A nanobody against a bacterial nucleotidyl transferase domain

We begin with a 123-residue nanobody that sits against a mostly helical surface of its target, a bacterial polymerase nucleotidyl transferase domain-containing protein. Nothing here rests on measurement; every structure and every effect is predicted.

The target sequence: MQRSVEEYKERIQNNDYTLFMKQAIIRKLNDFFALQPIEKAWIFGSYSRGEETRKSDMDILVRFDHNANITLFKYAGMVNTLQELLHKKIDLVEEGQLKDFAGESADTDKILIYERRT

The starting nanobody: QVQLVESGGGLVQAGGSLRLSCTASGRTFDIDLIAWFRQAPGKERDRVSAIPADEDFTWYHDSVKGRFTISRDNAKNTVYLQMNSLKPEDTAVYYCAAELLFGPLSDDEFVYWGQGTQVTVSS

The two are predicted to dock like this:
């Protein structure tokens, strides 16, 4: 079952300021994704489980628009821009690129943070 | 490399209002949020309110919810704290701070502070 930002907020609601900080991060990501050929994006890994440390990478799963023509240069540009925006190392992974066990773990943990509006 | 200057403090009677201003200069593009803190004599510094640099949603400590309002004027690089229904326990030095969401490369420099402005609420 795919989790949403609403479920994510419920899971961390016991620390009101922590929720505010997580919302600020998610909104920055949404503003960036809205400018890209991205249909959906999720966080997964330690950040989705609330297990992150200051040194943890932020793991993001993306589904590109159906007809997007994403070159390696464009992809690397997106990662670099996102890392500059957040001052954080980002692991940006396209949906379907994770291998067997990692893919299953990500599908269990992932939380939808962006979906393009029609 | 960011300078913050607070203003608008002063002496006010209980039930009164003040508006604090925090004007930022320097390398403001590195700031993720602006927060207000306060420190009363003999107490630790407490976070009062926060607003992201590029979004309009806000955070308030429970002790000020419904009485204080944080806002931003990006054209002036200024963040405001409107303080209404003031109580004597709101008496403190109020500081604005510029914060990063994930922290800086150095642990010692992840927050920039203003010099503070005194707010005194008399009964």
């Amino acid at each position: 079952m795919q989790r949403s930002v609403e479920e994510y907020k419920e899971r961390i609601q016991n620390n009101d300021y922590t929720l505010f900080m997580k919302q600020a991060i998610i909104r920055k990501l949404n503003d960036f994704f809205a400018l890209q050929p991205i249909e959906k994006a999720w966080i997964f890994g330690s950040y989705s489980r609330g297990e992150e440390t200051r040194k943890s990478d932020m793991d993001i799963l993306v589904r590109f628009d159906h007809n997007a023509n994403i070159t390696l240069f464009k992809y690397a540009g997106m990662v670099n821009t996102l890392q500059e925006l957040l001052h954080k190392k980002i692991d940006l992974v396209e949906e379907g690129q994770l291998k067997d066990f990692a893919g299953e773990s990500a599908d269990t943990d992932k939380i939808l943070i962006y979906e393009r509006r029609t | 490399q960011v300078q913050l200057v607070e203003s608008g403090g002063g002496l006010v009677q209980a039930g009164g209002s003040l508006r604090l201003s925090c004007t930022a200069s320097g390398r403001t593009f590195d700031i993720d949020l602006i927060a207000w803190f306060r420190q009363a004599p003999g107490k630790e510094r407490d976070r009062v309110s926060a607003i992201p640099a590029d979004e309009d949603f806000t955070w308030y400590h429970d002790s000020v919810k419904g009485r204080f309002t944080i806002s931003r004027d990006n054209a002036k690089n200024t963040v405001y704290l409107q303080m209404n229904s003031l109580k004597p326990e709101d008496t403190a030095v109020y500081y604005c701070a510029a914060e990063l969401l994930f922290g800086p490369l150095s642990d010692d420099e992840f927050v920039y502070w203003g010099q503070g402005t005194q707010v005194t609420v008399s009964s």

Numbering runs sequentially along each chain and follows no antibody scheme. From the binder's CDR3, Leu101 rests on target Met21, Ala24, Ile25 and Lys28, while its neighbour Phe102 settles into a pocket formed by target Ile25, Tyr47, Met58, Leu86 and Lys88. In CDR2, Phe57 and Trp59 lie against target Phe20, and Asp54 and Glu55 form salt bridges with target Lys28 and Arg27, respectively. Each trial makes replacements in the best binder so far, which we will call the working design.

Trial 1. Relative to the working design, I51D/F102L is predicted to strongly disfavor complex formation. Binder Ile51 only grazes target Phe20 beforehand, while binder Phe102 fills the pocket. The variant cannot be placed reliably, so we have no new contacts to read. Position 51 usually faces a nanobody's core, where a charge could be costly, but this trial cannot separate the two replacements. We keep neither.

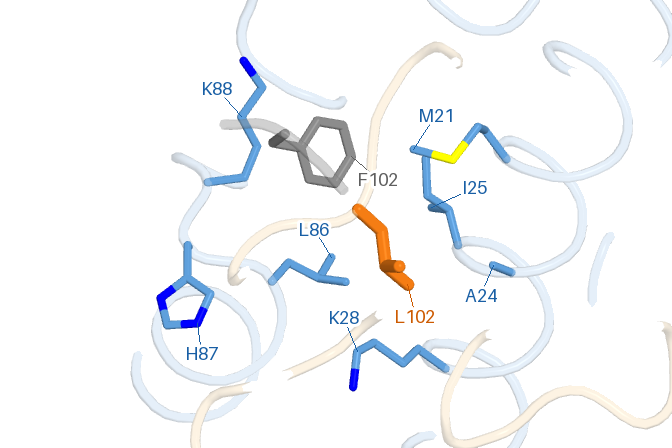
F102L, with the variant laid onto the earlier pose, shows the old side chain in gray, the new in orange, and target residues including Ile25, Leu86 and Lys88 in blue. These views use one predicted model apiece and draw its polar contacts as dashes; the discussion ignores those that don't recur across predictions.

Trial 2. D107G, compared with the working design, produces looser predicted binding. Neither aspartate nor glycine holds a steady contact with the target here, so the contacts do not explain the loss. Glycine may simply make CDR3 more flexible. The binder keeps Asp107.

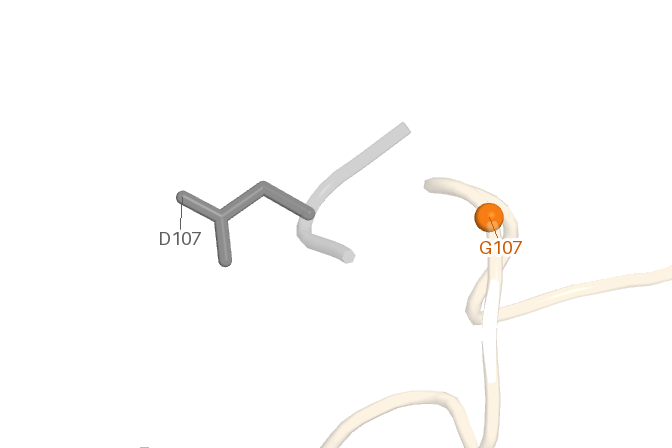
D107G, with the old binder laid onto the new pose and no target residue near enough to draw.

Trial 3. Adding F57E/L100Y should, by prediction, make binding tighter. Binder Phe57 lies across target Phe20, Gln23, Ala24 and Arg27; the glutamate rests against Arg27, whose positive charge plausibly suits it. At binder position 100, tyrosine brushes target Met21 just as leucine does. The pose also shifts: binder Asp32 trades its salt bridge with target Lys28 for a hydrogen bond to target His87, which also bonds to the backbone of binder Asp30. We cannot credit either replacement alone, and both go forward.

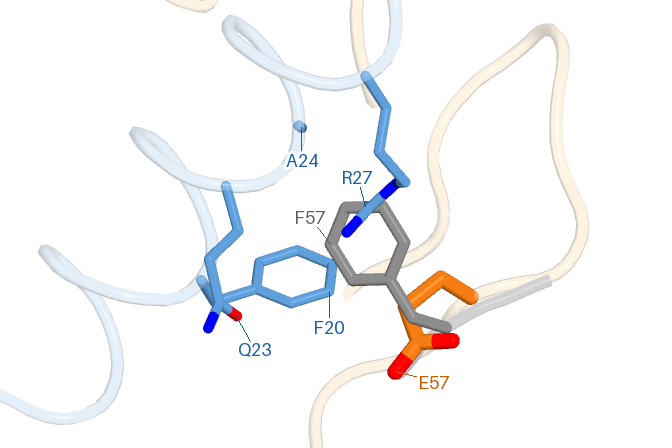
F57E beside target Phe20, Gln23, Ala24 and Arg27.

Trial 4. Binding after D107N is predicted to be weaker. In the shifted pose, binder Asp107 forms a salt bridge with target Arg54. Asparagine has nearly the same shape but no charge, and it merely grazes target Lys55. Binder Asp32 regains its bridge to target Lys28, apparently without making up the difference. We stay with aspartate.

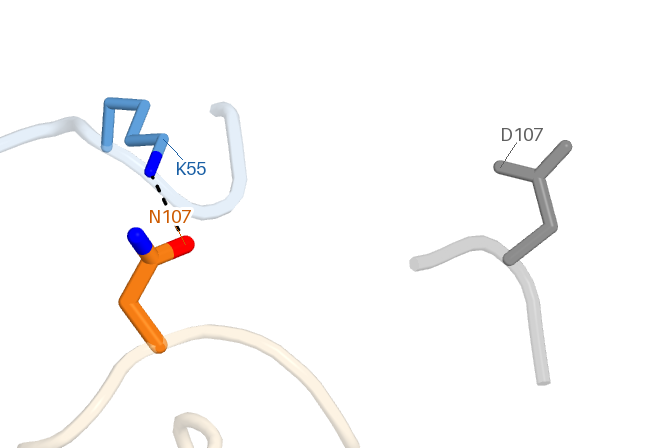
D107N near target Lys55, with the old binder laid onto the new pose.

Trial 5. Next comes A53L/Y100T/P104A; relative to the working design, predicted binding improves. Binder position 53 has no lasting target contact before or after. As the pose shifts, binder Thr100 comes to lean on target His87, and the backbone of binder Ala104 hydrogen-bonds to target Tyr17, whereas the proline only skimmed target Arg54. Removing proline frees a backbone NH and relaxes the loop, which could explain the gain, though no replacement is isolated. All three enter the working design.

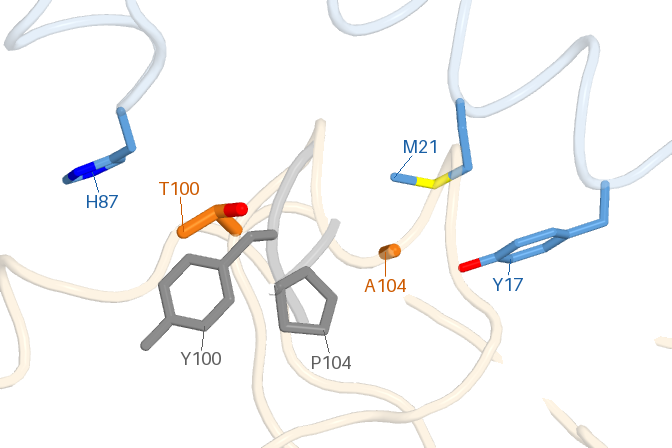
P104A and Y100T with target Tyr17, Met21 and His87, the old binder laid onto the new pose.

Trial 6. With F102L included, the binder is expected to track the working design closely. Leucine touches the same pocket residues as phenylalanine, although the backbone bond from binder Phe29 to target His87 disappears. So the pocket seems to accept a hydrophobic side chain without an aromatic ring. That points toward I51D as the trouble in trial 1, though the design has changed since. We retain binder Phe102.

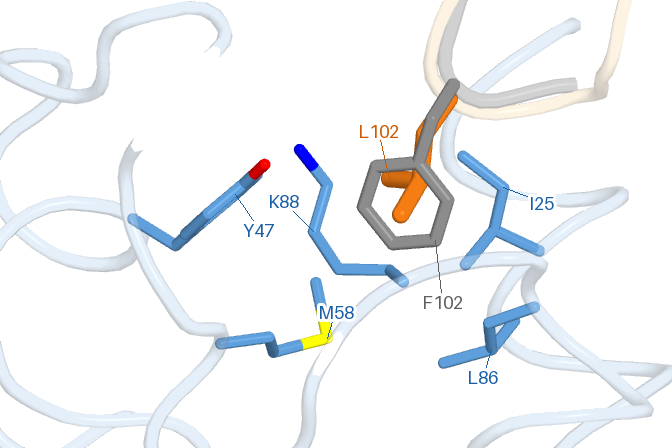
F102L among target Ile25, Tyr47, Met58, Leu86 and Lys88.

Trial 7. Relative to the working design, E57R/F102Y seems, in the model, to greatly disfavor complex formation. Binder Glu57 lies against target Phe20 and Arg27. Arginine gains hydrogen bonds to target Gln23 and the Phe20 backbone, but brings a positive charge close to Arg27. Binder Tyr102 keeps the pocket contacts while adding a hydroxyl to largely nonpolar surroundings. Either could be costly, and both are dropped.

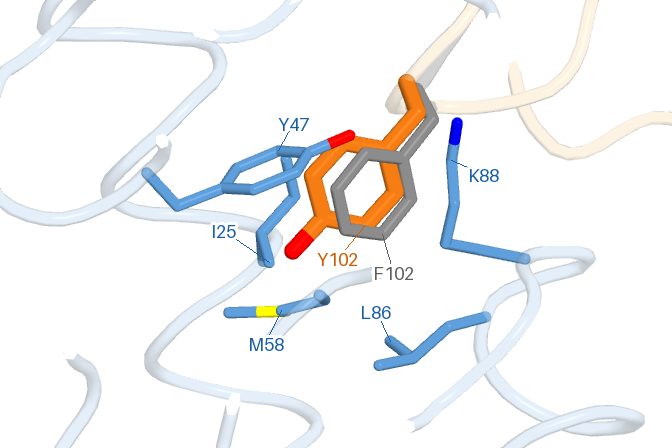
F102Y surrounded by target Ile25, Tyr47, Met58, Leu86 and Lys88.

Trial 8. L33F, compared with the working design, produces much looser computed binding. Both side chains rest on target Met21, but with phenylalanine the backbone bond from binder Ala104 to target Tyr17 is lost. The larger ring may crowd CDR3 out of position. The binder keeps Leu33.

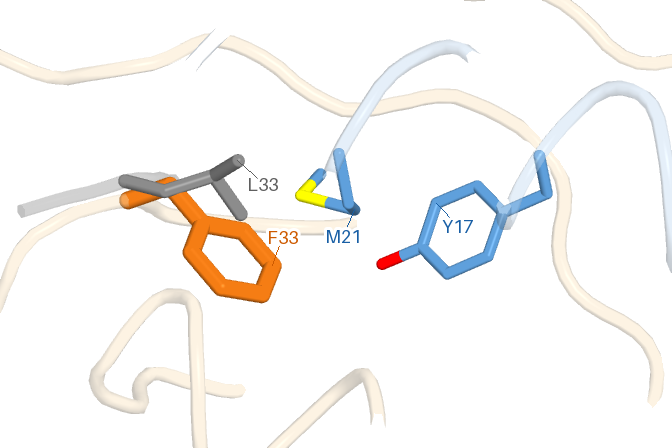
L33F next to target Tyr17 and Met21.

Trial 9. Adding L101Q/S106T/D107H is expected to make binding far weaker. In the working design, binder Leu101 lies along target Met21, Ala24, Ile25 and Lys28, while binder Ser106 and Asp107 make little or no contact at this stage. The variant has no dependable pose. A polar glutamine on that hydrophobic stretch of helix is a reasonable suspect, but the other replacements may contribute. None is kept.

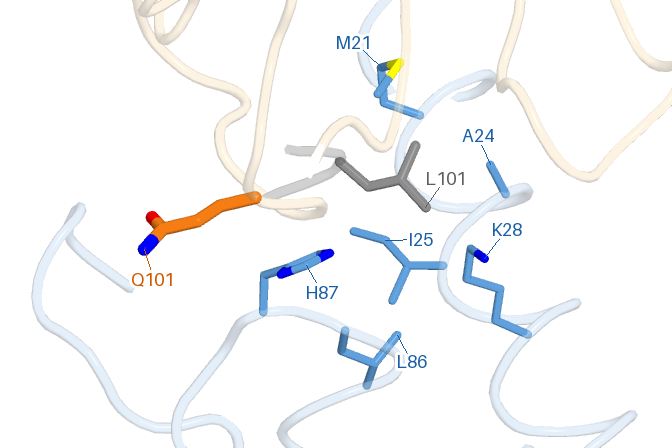
L101Q, with the variant laid onto the earlier pose, near target Met21, Ala24, Ile25 and Lys28.

Trial 10. Binding after F29T/F102Y is predicted to be much weaker. Binder position 29 keeps its backbone bond to target His87, and binder Tyr102 touches the same pocket residues, so the contacts offer no explanation. Tyrosine is common to this trial and trial 7, which suggests a cost for burying its hydroxyl, though neither tests it alone. The working design stands.

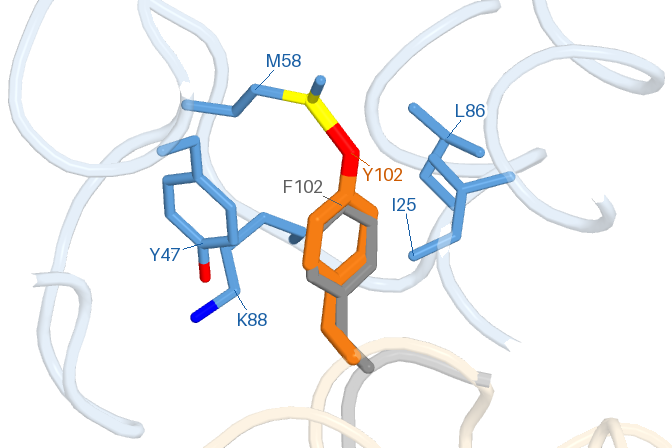
F102Y with target Ile25, Tyr47, Met58, Leu86 and Lys88.

Trial 11. Now take E99D; relative to the working design, modelled binding improves. Both acids form a salt bridge with target Arg54. With the shorter aspartate, that arginine also gains a backbone hydrogen bond from binder Gly103 and contact with binder Ser106, and binder Trp59 settles against target Asp16. Shortening the side chain probably draws CDR3 more snugly around the arginine. We carry E99D forward.

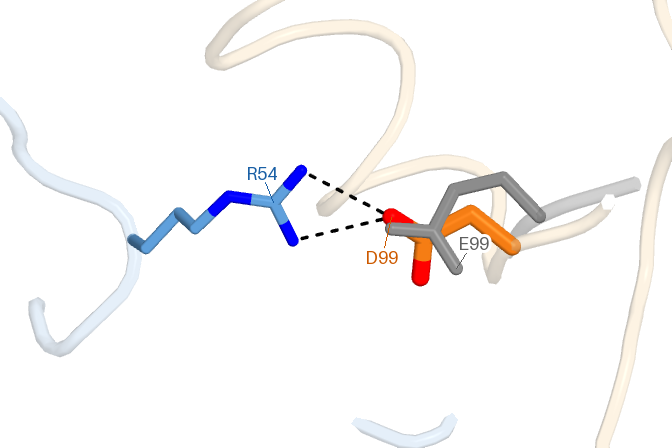
E99D beside target Arg54.

Trial 12. With D99I/S106K included, the binder is predicted to fall far short of the working design. Isoleucine gives up the salt bridge to target Arg54, and the backbone bonds from binder Gly103 and Glu109 to that arginine go too. Binder Lys106 pairs with target Glu52 in place of the serine's contact with Arg54. The new bridge apparently cannot repay the lost network, and we keep neither replacement.

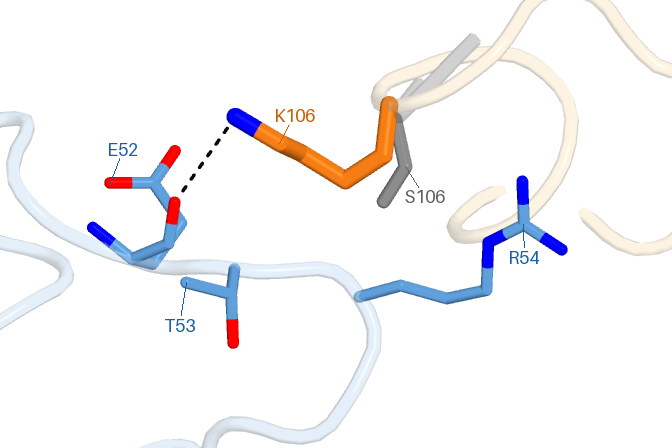
S106K with target Glu52, Thr53 and Arg54.

Trial 13. Relative to the working design, D99N is computed to disfavor complex formation. Here we keep the size and remove the charge. The salt bridge to target Arg54 vanishes, along with binder Gly103's backbone bond to it, and binder Leu101 and Ala104 lose some packing. This supports the idea that an acid at binder position 99 organizes the loop. Aspartate stays.

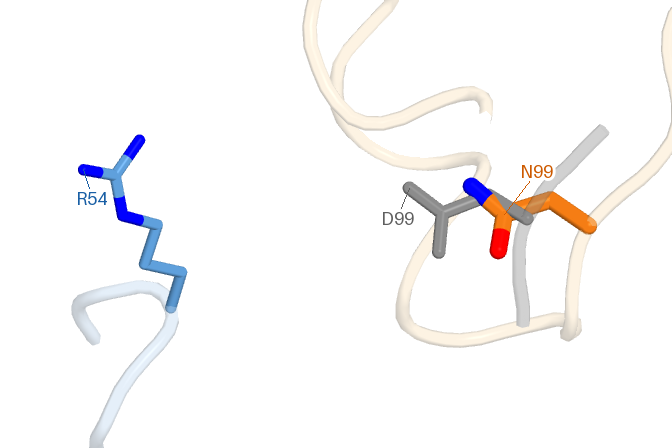
D99N near target Arg54.

Trial 14. I31Q/F102D, compared with the working design, produces far looser predicted binding. Beforehand, binder Ile31 only skims target His87, whereas binder Phe102 occupies the pocket; afterward, no trustworthy pose emerges. A short, charged aspartate is probably a poor match for those nonpolar walls, although I31Q may share the blame. Both are set aside.

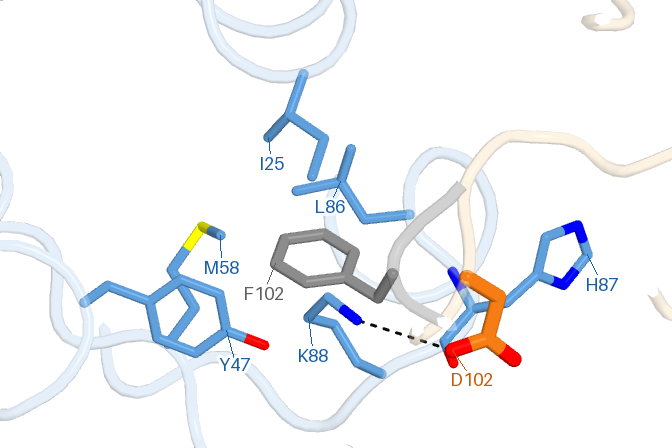
F102D with target Ile25, Tyr47, Met58, Leu86, His87 and Lys88.

Trial 15. Adding D32E/F102W/F110Q is predicted to make binding much weaker. Binder Glu32 bridges to target Lys28 but lacks the aspartate's hydrogen bond to target His87. Binder Trp102 keeps the pocket contacts and bonds to the backbone of target Leu86, while binder position 110 loses its light touch on target Tyr17 and Arg54. Elsewhere, the binder's backbone bonds to target His87 and Gln13 disappear. The bulky tryptophan may disturb the fit, but we cannot isolate it. The working design is unchanged.

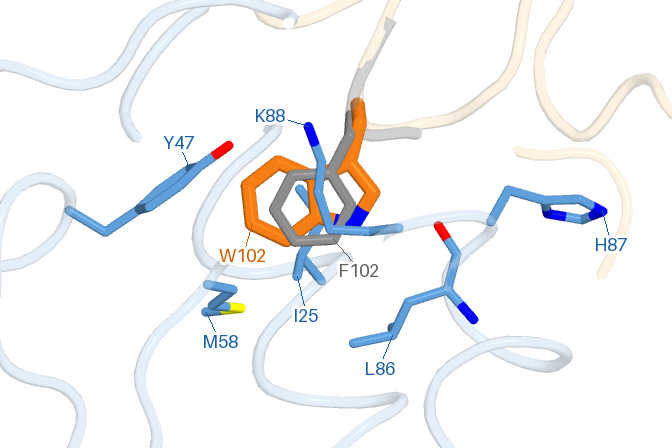
F102W among target Ile25, Tyr47, Met58, Leu86, His87 and Lys88.

Trial 16. Binding after I31Q/L105Y is modelled as far weaker. Binder Leu105 lies on target Thr18, Met21, Lys22 and Ile25. Tyrosine keeps those contacts, reaches target Tyr47 and hydrogen-bonds to target Glu52, so more contact is no guarantee of a gain. Meanwhile, binder position 31 no longer grazes target His87, and binder Phe29 loses its backbone bond there. The cost could come from a disturbed CDR1 or from tyrosine's bulk. Neither replacement is kept.

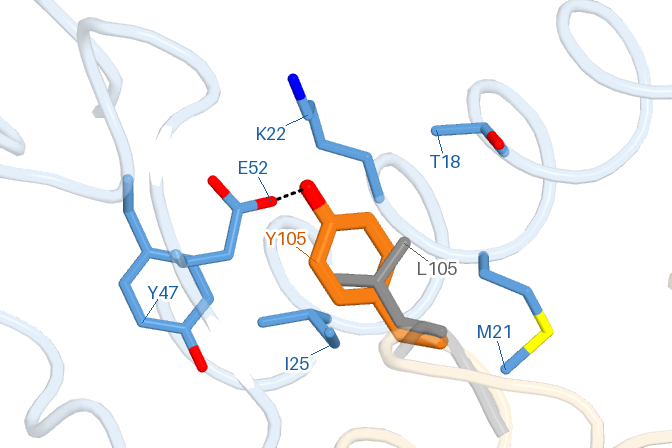
L105Y against target Thr18, Met21, Lys22, Ile25, Tyr47 and Glu52.

Trial 17. Consider L105K/D107R/E109D; relative to the working design, predicted binding deteriorates. Binder Lys105 exchanges leucine's packing on the helix for a salt bridge with target Glu52. Binder Asp107, which in this design again bridges to target Arg54, becomes an arginine with no steady contact, and binder position 109 loses its backbone bond to Arg54. Those losses together probably outweigh the new bridge, and none of the replacements goes forward.

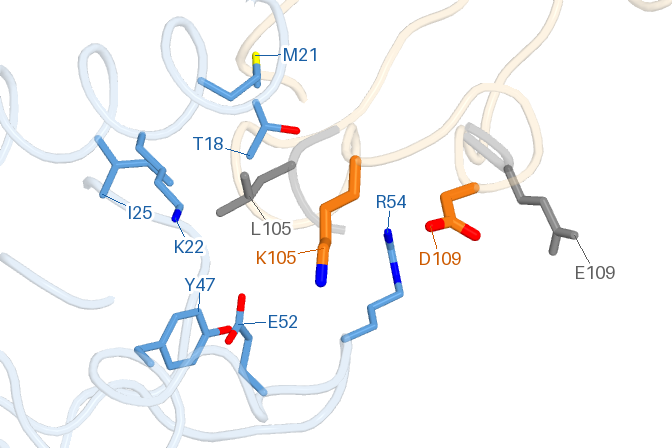
L105K and E109D with target residues including Met21, Lys22, Ile25, Glu52 and Arg54.

The best design overall is therefore the one from trial 11, which differs from the start by A53L/F57E/E99D/L100T/P104A. Its interface is modelled with confidence, and it is predicted to bind far better than the starting nanobody.

Its sequence: QVQLVESGGGLVQAGGSLRLSCTASGRTFDIDLIAWFRQAPGKERDRVSAIPLDEDETWYHDSVKGRFTISRDNAKNTVYLQMNSLKPEDTAVYYCAADTLFGALSDDEFVYWGQGTQVTVSS

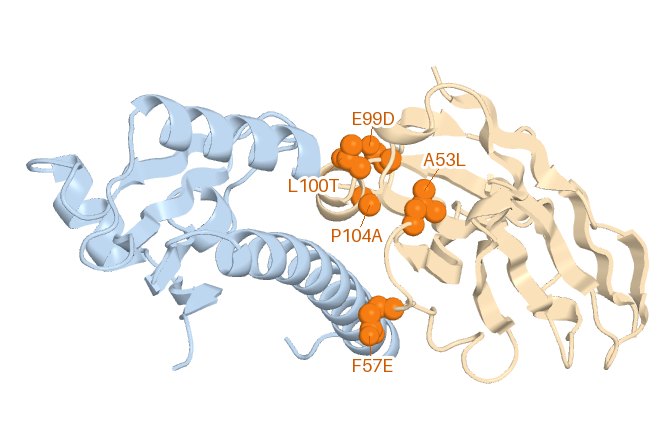
The whole final complex, with the target in pale blue, the binder in pale orange, and side chains that differ from the start as orange spheres.

So what does this target want? The predictions favor a hydrophobic CDR3 centre, with binder Leu101 and Leu105 against target Met21 and Ile25, and phenylalanine or leucine at binder position 102 in the pocket. They favor acids around target Arg54, particularly aspartates at binder positions 99 and 107. In the favored pose, binder Trp59 covers target Tyr17 and Phe20, and acids at binder positions 54, 55 and 57 face target Lys28 and Arg27. Binder Thr100 and Ala104 offer small side chains near target His87 and Tyr17, though their benefit appears only in combination with binder Leu53.

The predictions disfavor phenylalanine at binder position 33 and the loss of negative charge near target Arg54. With less certainty, because the replacements come in groups, they also argue against polar or oversized side chains at binder positions 101, 102 and 105, polar substitutes for binder Ile31 and Ile51, and a positive charge beside target Arg27. In these trials, they consistently prefer keeping the hydrophobic centre and the arginine network intact to reaching for a new bond with target Glu52.